# Substitutions in a minibinder against bacterial dihydrofolate reductase

The target was a bacterial dihydrofolate reductase, the enzyme that reduces dihydrofolate to tetrahydrofolate.

Target sequence: MRLSIIVAMDRNRVIGRGGALPWRLSADLQRFKALTMGHHLMMGRKTFESLPRLLPGRTSMVISRSQEPGARGHTTQAASTSGGDSALNFGKLIFTQSLEDALGIAAADPEVFVIGGAQIYELALPRADRLYVTHVEADVEGDTFFPAYDQGQWRRVEETEHAADTKNQFPHRFCIYDRIGPSPEK

Starting 70-residue minibinder: GIGHFFYFVDPDDEEDVQALIARMRTLIEAGQEEALRFNFRYISNQMPDLFERLKEEFPGLDPDEYVRRR

The site comprised the target's loop from Arg17 to Arg24, the helix bearing Leu29, Phe32 and Lys33, and the helix and loop from Lys46 to Leu55, together with Lys167. It mixed hydrophobic surface with basic side chains.

All structures were predicted, and every outcome came from comparing computed interfaces, with nothing measured. Each trial started from the best design so far, called the parent. Substitutions were always in the binder.

## Trial 1: Pro48 to Tyr

Pro48, in the binder's third helix, had no stable contact with the target. In silico, replacing it with Tyr sharply lowered affinity.

The variant could not be placed reliably, so contacts offered no explanation. Proline may have helped set the start of the helix.

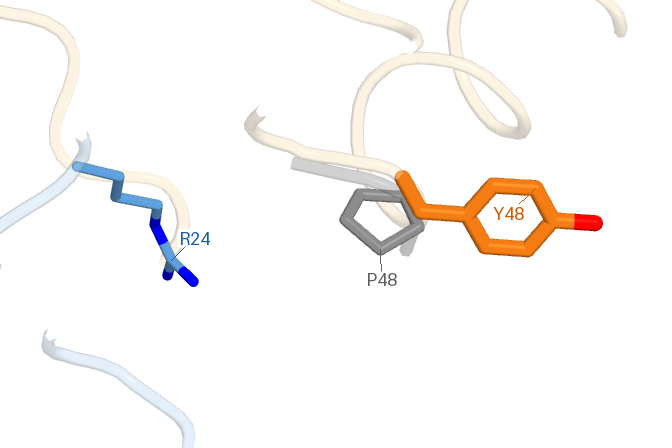
Pro48 to Tyr near target Arg24, with the old side chain gray, the new one orange and the target blue. Only one of the repeated predictions is pictured each time, with dashes for its possible hydrogen bonds; the text goes by what most predictions agree on, which may be fewer bonds.

## Trial 2: Ile2 to Lys, Val9 to Gln and Met47 to Ser

Among these loop residues, Ile2 had no regular partner, Val9 rested on target Pro52, and Met47 grazed target Arg24. Versus the parent, the variant was predicted to be a much weaker binder.

No dependable binding mode emerged. All three substitutions traded hydrophobic side chains for polar ones, perhaps costing packing, but none could be blamed individually.

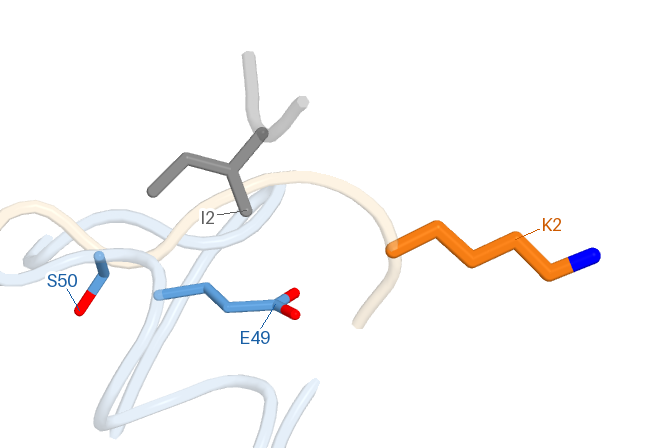
Ile2 to Lys, overlaid on the parent's pose near target Glu49 and Ser50.

## Trial 3: Tyr7 to His, Val9 to Lys and Phe38 to Tyr

In the binder's N-terminal loop, Tyr7 lay against target Leu21, Thr47 and Ser50, and Val9 against Pro52. Phe38, in the second helix, met target Ala20. The modelled interaction lost a great deal of strength against the parent.

The binder's position became uncertain. A lysine near target Arg53 may have been repelled, although either aromatic substitution could also have contributed.

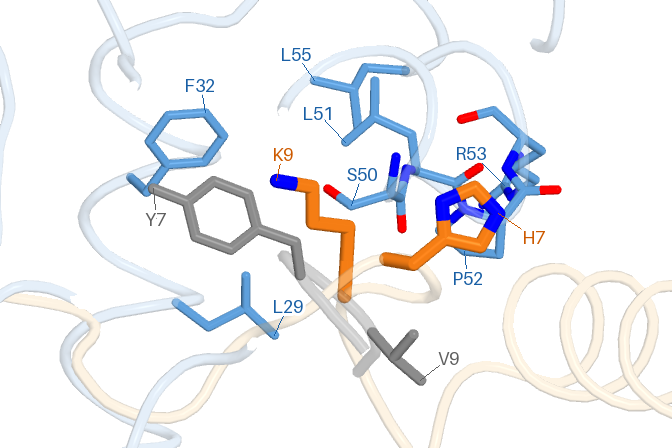
Tyr7 to His and Val9 to Lys, overlaid on the parent's pose by target Ser50, Pro52 and Arg53.

## Trial 4: His4 to Leu, Tyr7 to Gly and Asp10 to Asn

In the same loop, His4 hydrogen-bonded to the target's Gly18 backbone, and Tyr7 covered Leu21, Thr47 and Ser50. Asp10 touched target Leu29, hydrogen-bonded to Gln30 and formed a salt bridge with Lys33. With these substitutions, the binder was expected to bind far worse.

There was no trustworthy complex to inspect. Removing a ring, a charge and a hydrogen-bonding group together plausibly left the loop poorly anchored.

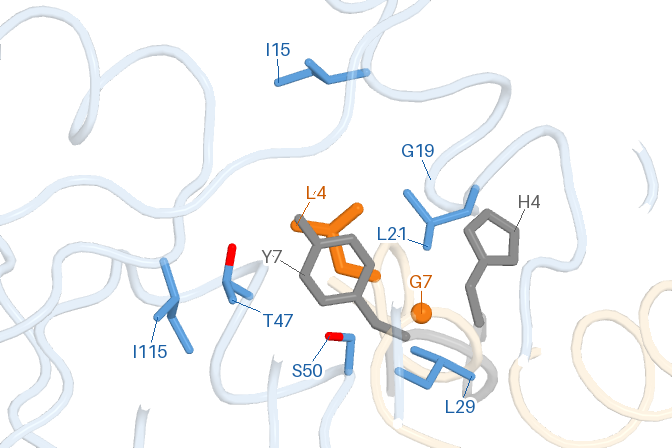
Tyr7 to Gly and His4 to Leu, with target Gly19, Leu21, Thr47 and Ser50.

## Trial 5: Tyr7 to Lys, Arg23 to Tyr and Pro48 to Asp

Tyr7 occupied the patch around target Leu21, Arg23 reached from the first helix to the target's Leu51 backbone, and Pro48 had no lasting contact. Carrying these substitutions, the computed complex appeared far less stable than the parent's.

Its geometry was unresolved. Burying a lysine could have been costly, but Pro48 was also lost, and replacing that alone had been damaging in trial 1.

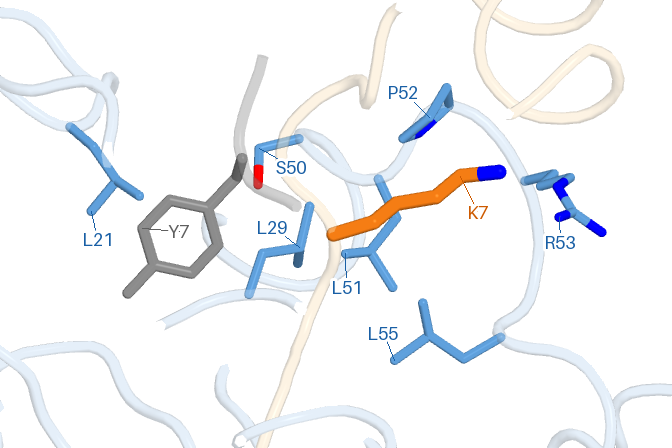
Tyr7 to Lys, overlaid on the parent's pose among target Leu21, Leu29 and Ser50.

## Trial 6: Ile2 to Asn and Gln46 to Ile

Ile2 made no consistent contact, while Gln46, in the second helix, had a backbone hydrogen bond with target Arg24. Against the parent, predicted binding was stronger, and both substitutions were carried forward.

Ile46 packed against target Trp23 and Arg24, whereas Asn2 only brushed Gly18. Hydrophobic packing on the tryptophan and the arginine's aliphatic stem seemed the likelier cause, though neither substitution was tested alone.

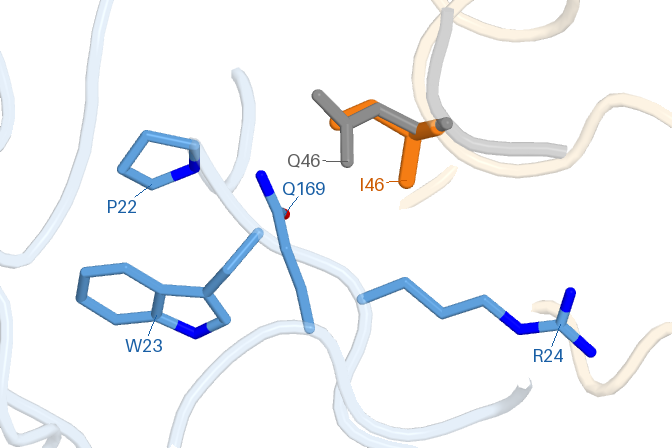
Gln46 to Ile beside target Pro22, Trp23 and Arg24.

## Trial 7: Tyr7 to Ile

In the new parent, Tyr7 contacted target Gly19, Ala20, Leu21 and Ser50. In silico, Ile left affinity about the same, and it was not adopted.

Ile7 packed against target Ser50 and made a main-chain hydrogen bond with it, while binder Asp49 gained a salt bridge to Arg24. These may have offset the lost packing. The ring itself was apparently dispensable.

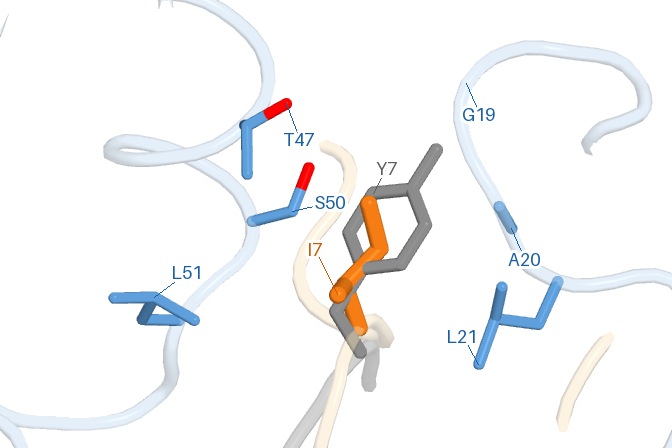
Tyr7 to Ile with target Gly19, Ala20, Leu21 and Ser50.

## Trial 8: His4 to Leu and Asp10 to Asn

His4 still bonded to the target's Gly18 backbone, and Asp10 engaged Leu29, Gln30 and Lys33. Versus the parent, this variant was modelled as a far weaker binder.

The binder shifted, with Leu4 against target Gly19 and Asn10 keeping only Leu29. Binder Asp12 picked up contacts with target Ser26 and Lys167. The lost polar bonds probably mattered, since leucine's side chain cannot hydrogen-bond and asparagine has no charge.

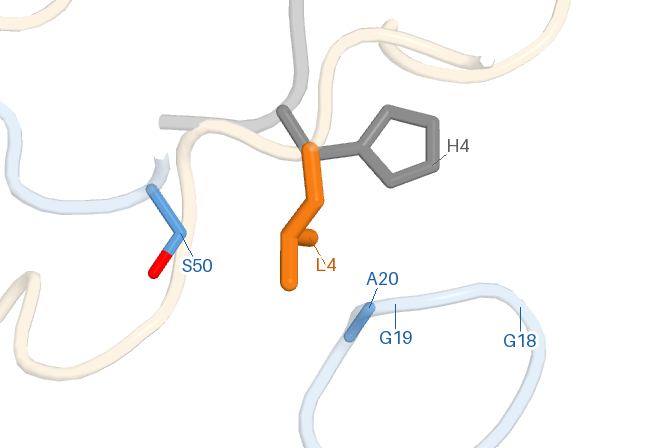
His4 to Leu near target Gly18, Gly19 and Ala20.

## Trial 9: Asn45 to Glu

Asn45, in the second helix, had no persistent target partner. With Glu there, the predicted interaction roughly kept the strength of the parent, which stayed unchanged.

Glu45 formed a salt bridge with target Arg17. Such a pair may barely repay the cost of removing water from both charges.

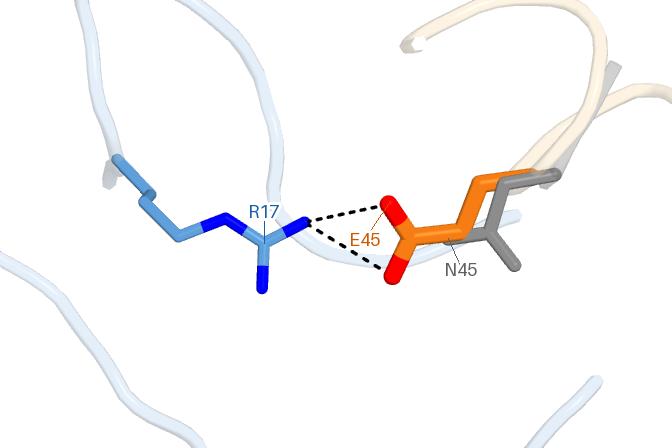
Asn45 to Glu beside target Arg17.

## Trial 10: Ile43 to Phe

Ile43, also in the second helix, made no sustained target contact. With Phe in its place, the binder was predicted to bind better, and this became the parent.

Phe43 did not engage the target either. However, binder Phe5 now met target Ala20, and Phe8 gained packing and a main-chain hydrogen bond with Ser50 while leaving Ile115. The bonds from His4 to target Gly18 and from Arg23 to target Leu51 disappeared. The larger side chain may have repacked the binder and reseated its loop.

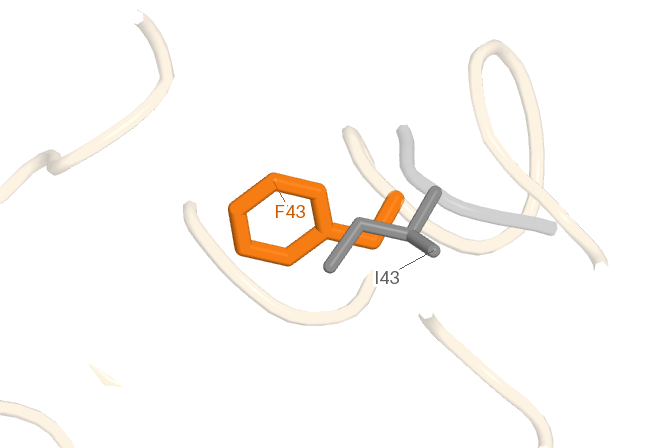
Ile43 to Phe, with no target residue close enough to draw.

## Trial 11: Asn2 to Arg, Phe8 to Thr and Arg23 to Leu

Asn2 skimmed target Gly19, Lys46 and Glu49. Phe8 nestled against target Phe32, Ser50 and Leu51, and Arg23 now lay on target Pro52, bonding to its backbone. Carrying these substitutions, the modelled complex appeared much less stable.

No convincing placement was found. Threonine was probably too small to replace the ring, although losing Arg23 or adding a charge at position 2 could also have hurt.

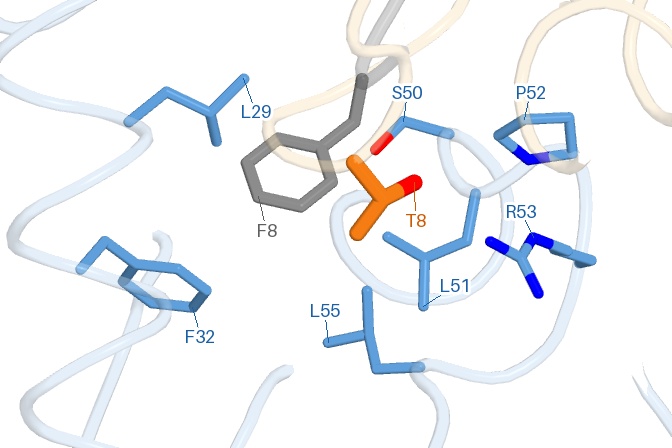
Phe8 to Thr, overlaid on the parent's pose among target Leu29, Phe32 and Leu51.

## Trial 12: Phe6 to Ile and Val9 to Tyr

Both loop residues pressed against target Pro52. Compared with the parent, computed binding was far weaker.

Tyr9 still reached the proline, but Ile6 lost contact and the binder moved. Phe8 lost its packing and hydrogen bond with target Ser50, though Arg23 regained the Leu51 backbone. Changing the shapes around the proline probably pushed the loop out of register.

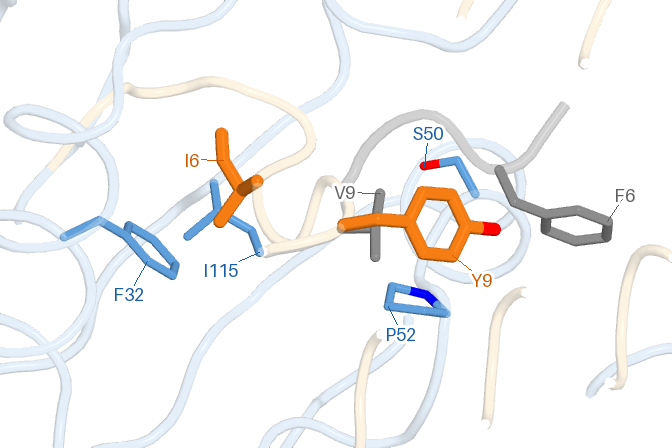
Phe6 to Ile and Val9 to Tyr near target Ser50 and Pro52, with the parent overlaid on the new pose.

## Trial 13: Phe5 to Pro, Asn45 to Glu and Glu56 to Arg

Loop residue Phe5 touched target Ala20, while neither Asn45 nor Glu56, in the third helix, had a steady partner. In silico, the substitutions raised affinity, and all three were kept.

Pro5 retained the Ala20 contact, Glu45 paired with target Arg17, and Arg56 stayed unengaged. His4 gained packing on target Gly19 and Glu49 and a hydrogen bond to the Lys46 backbone. Proline may have stiffened the loop favorably. Glu45 alone had been neutral in an earlier parent, but the contributions here were not separated.

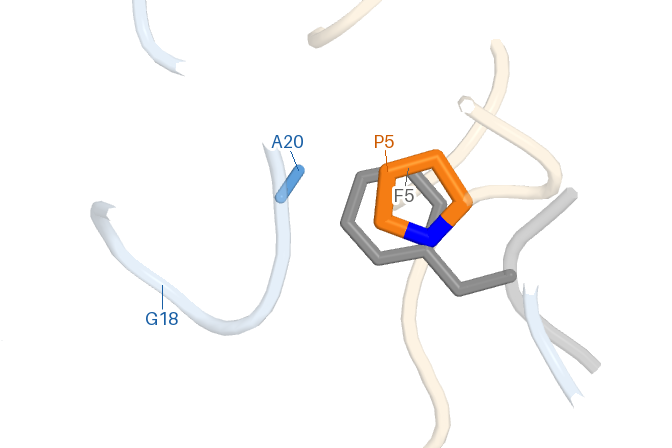
Phe5 to Pro beside target Gly18 and Ala20.

## Trial 14: His4 to Leu and Leu20 to Ala

His4 now sat among target Gly19, Glu49 and Ser50, bonded to the Lys46 backbone. Leu20, in the first helix, just reached target Pro52. Versus the parent, the variant was expected to be much the weaker binder.

Leu4 only grazed target Gly19, and Ala20 of the binder had no stable contact. Pro5 left target Ala20 and Phe8 left Ser50 and Leu55, although Arg23 found the Glu49 backbone. Losing histidine's bond may have loosened the loop, and the smaller alanine may have weakened the binder's own packing.

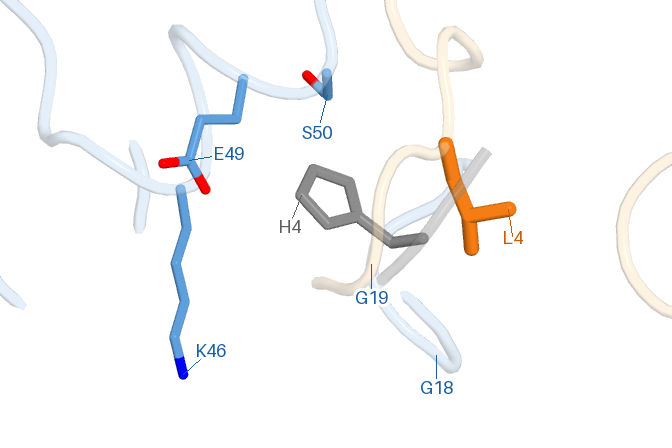
His4 to Leu with target Gly19, Lys46, Glu49 and Ser50.

## Trial 15: His4 to Leu and Asp10 to Asn

This pair was now tried with His4 bonded to the target's Lys46 backbone and Asp10 still holding Leu29, Gln30 and Lys33. The predicted interaction lost strength against the parent, though less severely than in trial 8.

Leu4 packed against target Gly19 and Lys46, while Asn10 only brushed Ser26, Leu29 and Gln30. Binder Tyr7 and Val9 lost some packing, and Arg23 and Met47 gained contacts. Again, the missing polar bonds were the likely cause.

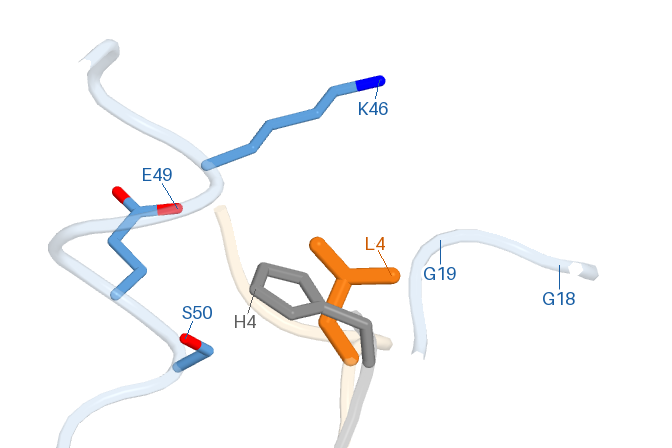
His4 to Leu near target Gly18, Gly19 and Lys46.

## The final design and what the target wants

The best design came from trial 13 and carried Ile2 to Asn, Phe5 to Pro, Ile43 to Phe, Asn45 to Glu, Gln46 to Ile and Glu56 to Arg. It was predicted to bind far better than the start, with a confidently modelled interface.

Final sequence: GNGHPFYFVDPDDEEDVQALIARMRTLIEAGQEEALRFNFRYFSEIMPDLFERLKREFPGLDPDEYVRRR

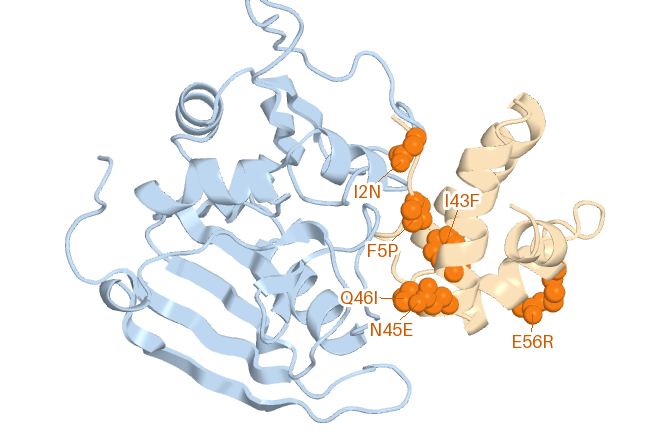
The final complex, with the target pale blue, the binder pale orange and side chains that differ from the start as orange spheres.

The predictions favored an interface carried largely by binder residues 4 to 10. This loop worked best with a hydrogen-bonding His4, a sizeable hydrophobic residue at position 7 (Tyr or Ile), and Phe8 against target Leu29, Phe32, Leu51 and Leu55. Its main chain bonded to target Ser50, while Phe6 and Val9, helped by Arg23, surrounded target Pro52.

Around that core, the favored designs met basic target residues with acids: Asp10 and Asp13 for Lys33, Asp12 for Lys167, and Asp13, Glu15 and Asp16 for Arg53. An extra bridge to Arg17 did little alone. Hydrophobic Ile46 suited target Trp23 and Arg24, and Phe43 appeared to help indirectly.

The predictions argued against Tyr in place of Pro48, and against combinations that removed the polar bonds of His4 and Asp10, shrank Phe8, or reshaped Phe6 and Val9. Because those loop positions were only changed alongside others, their individual importance remained an inference.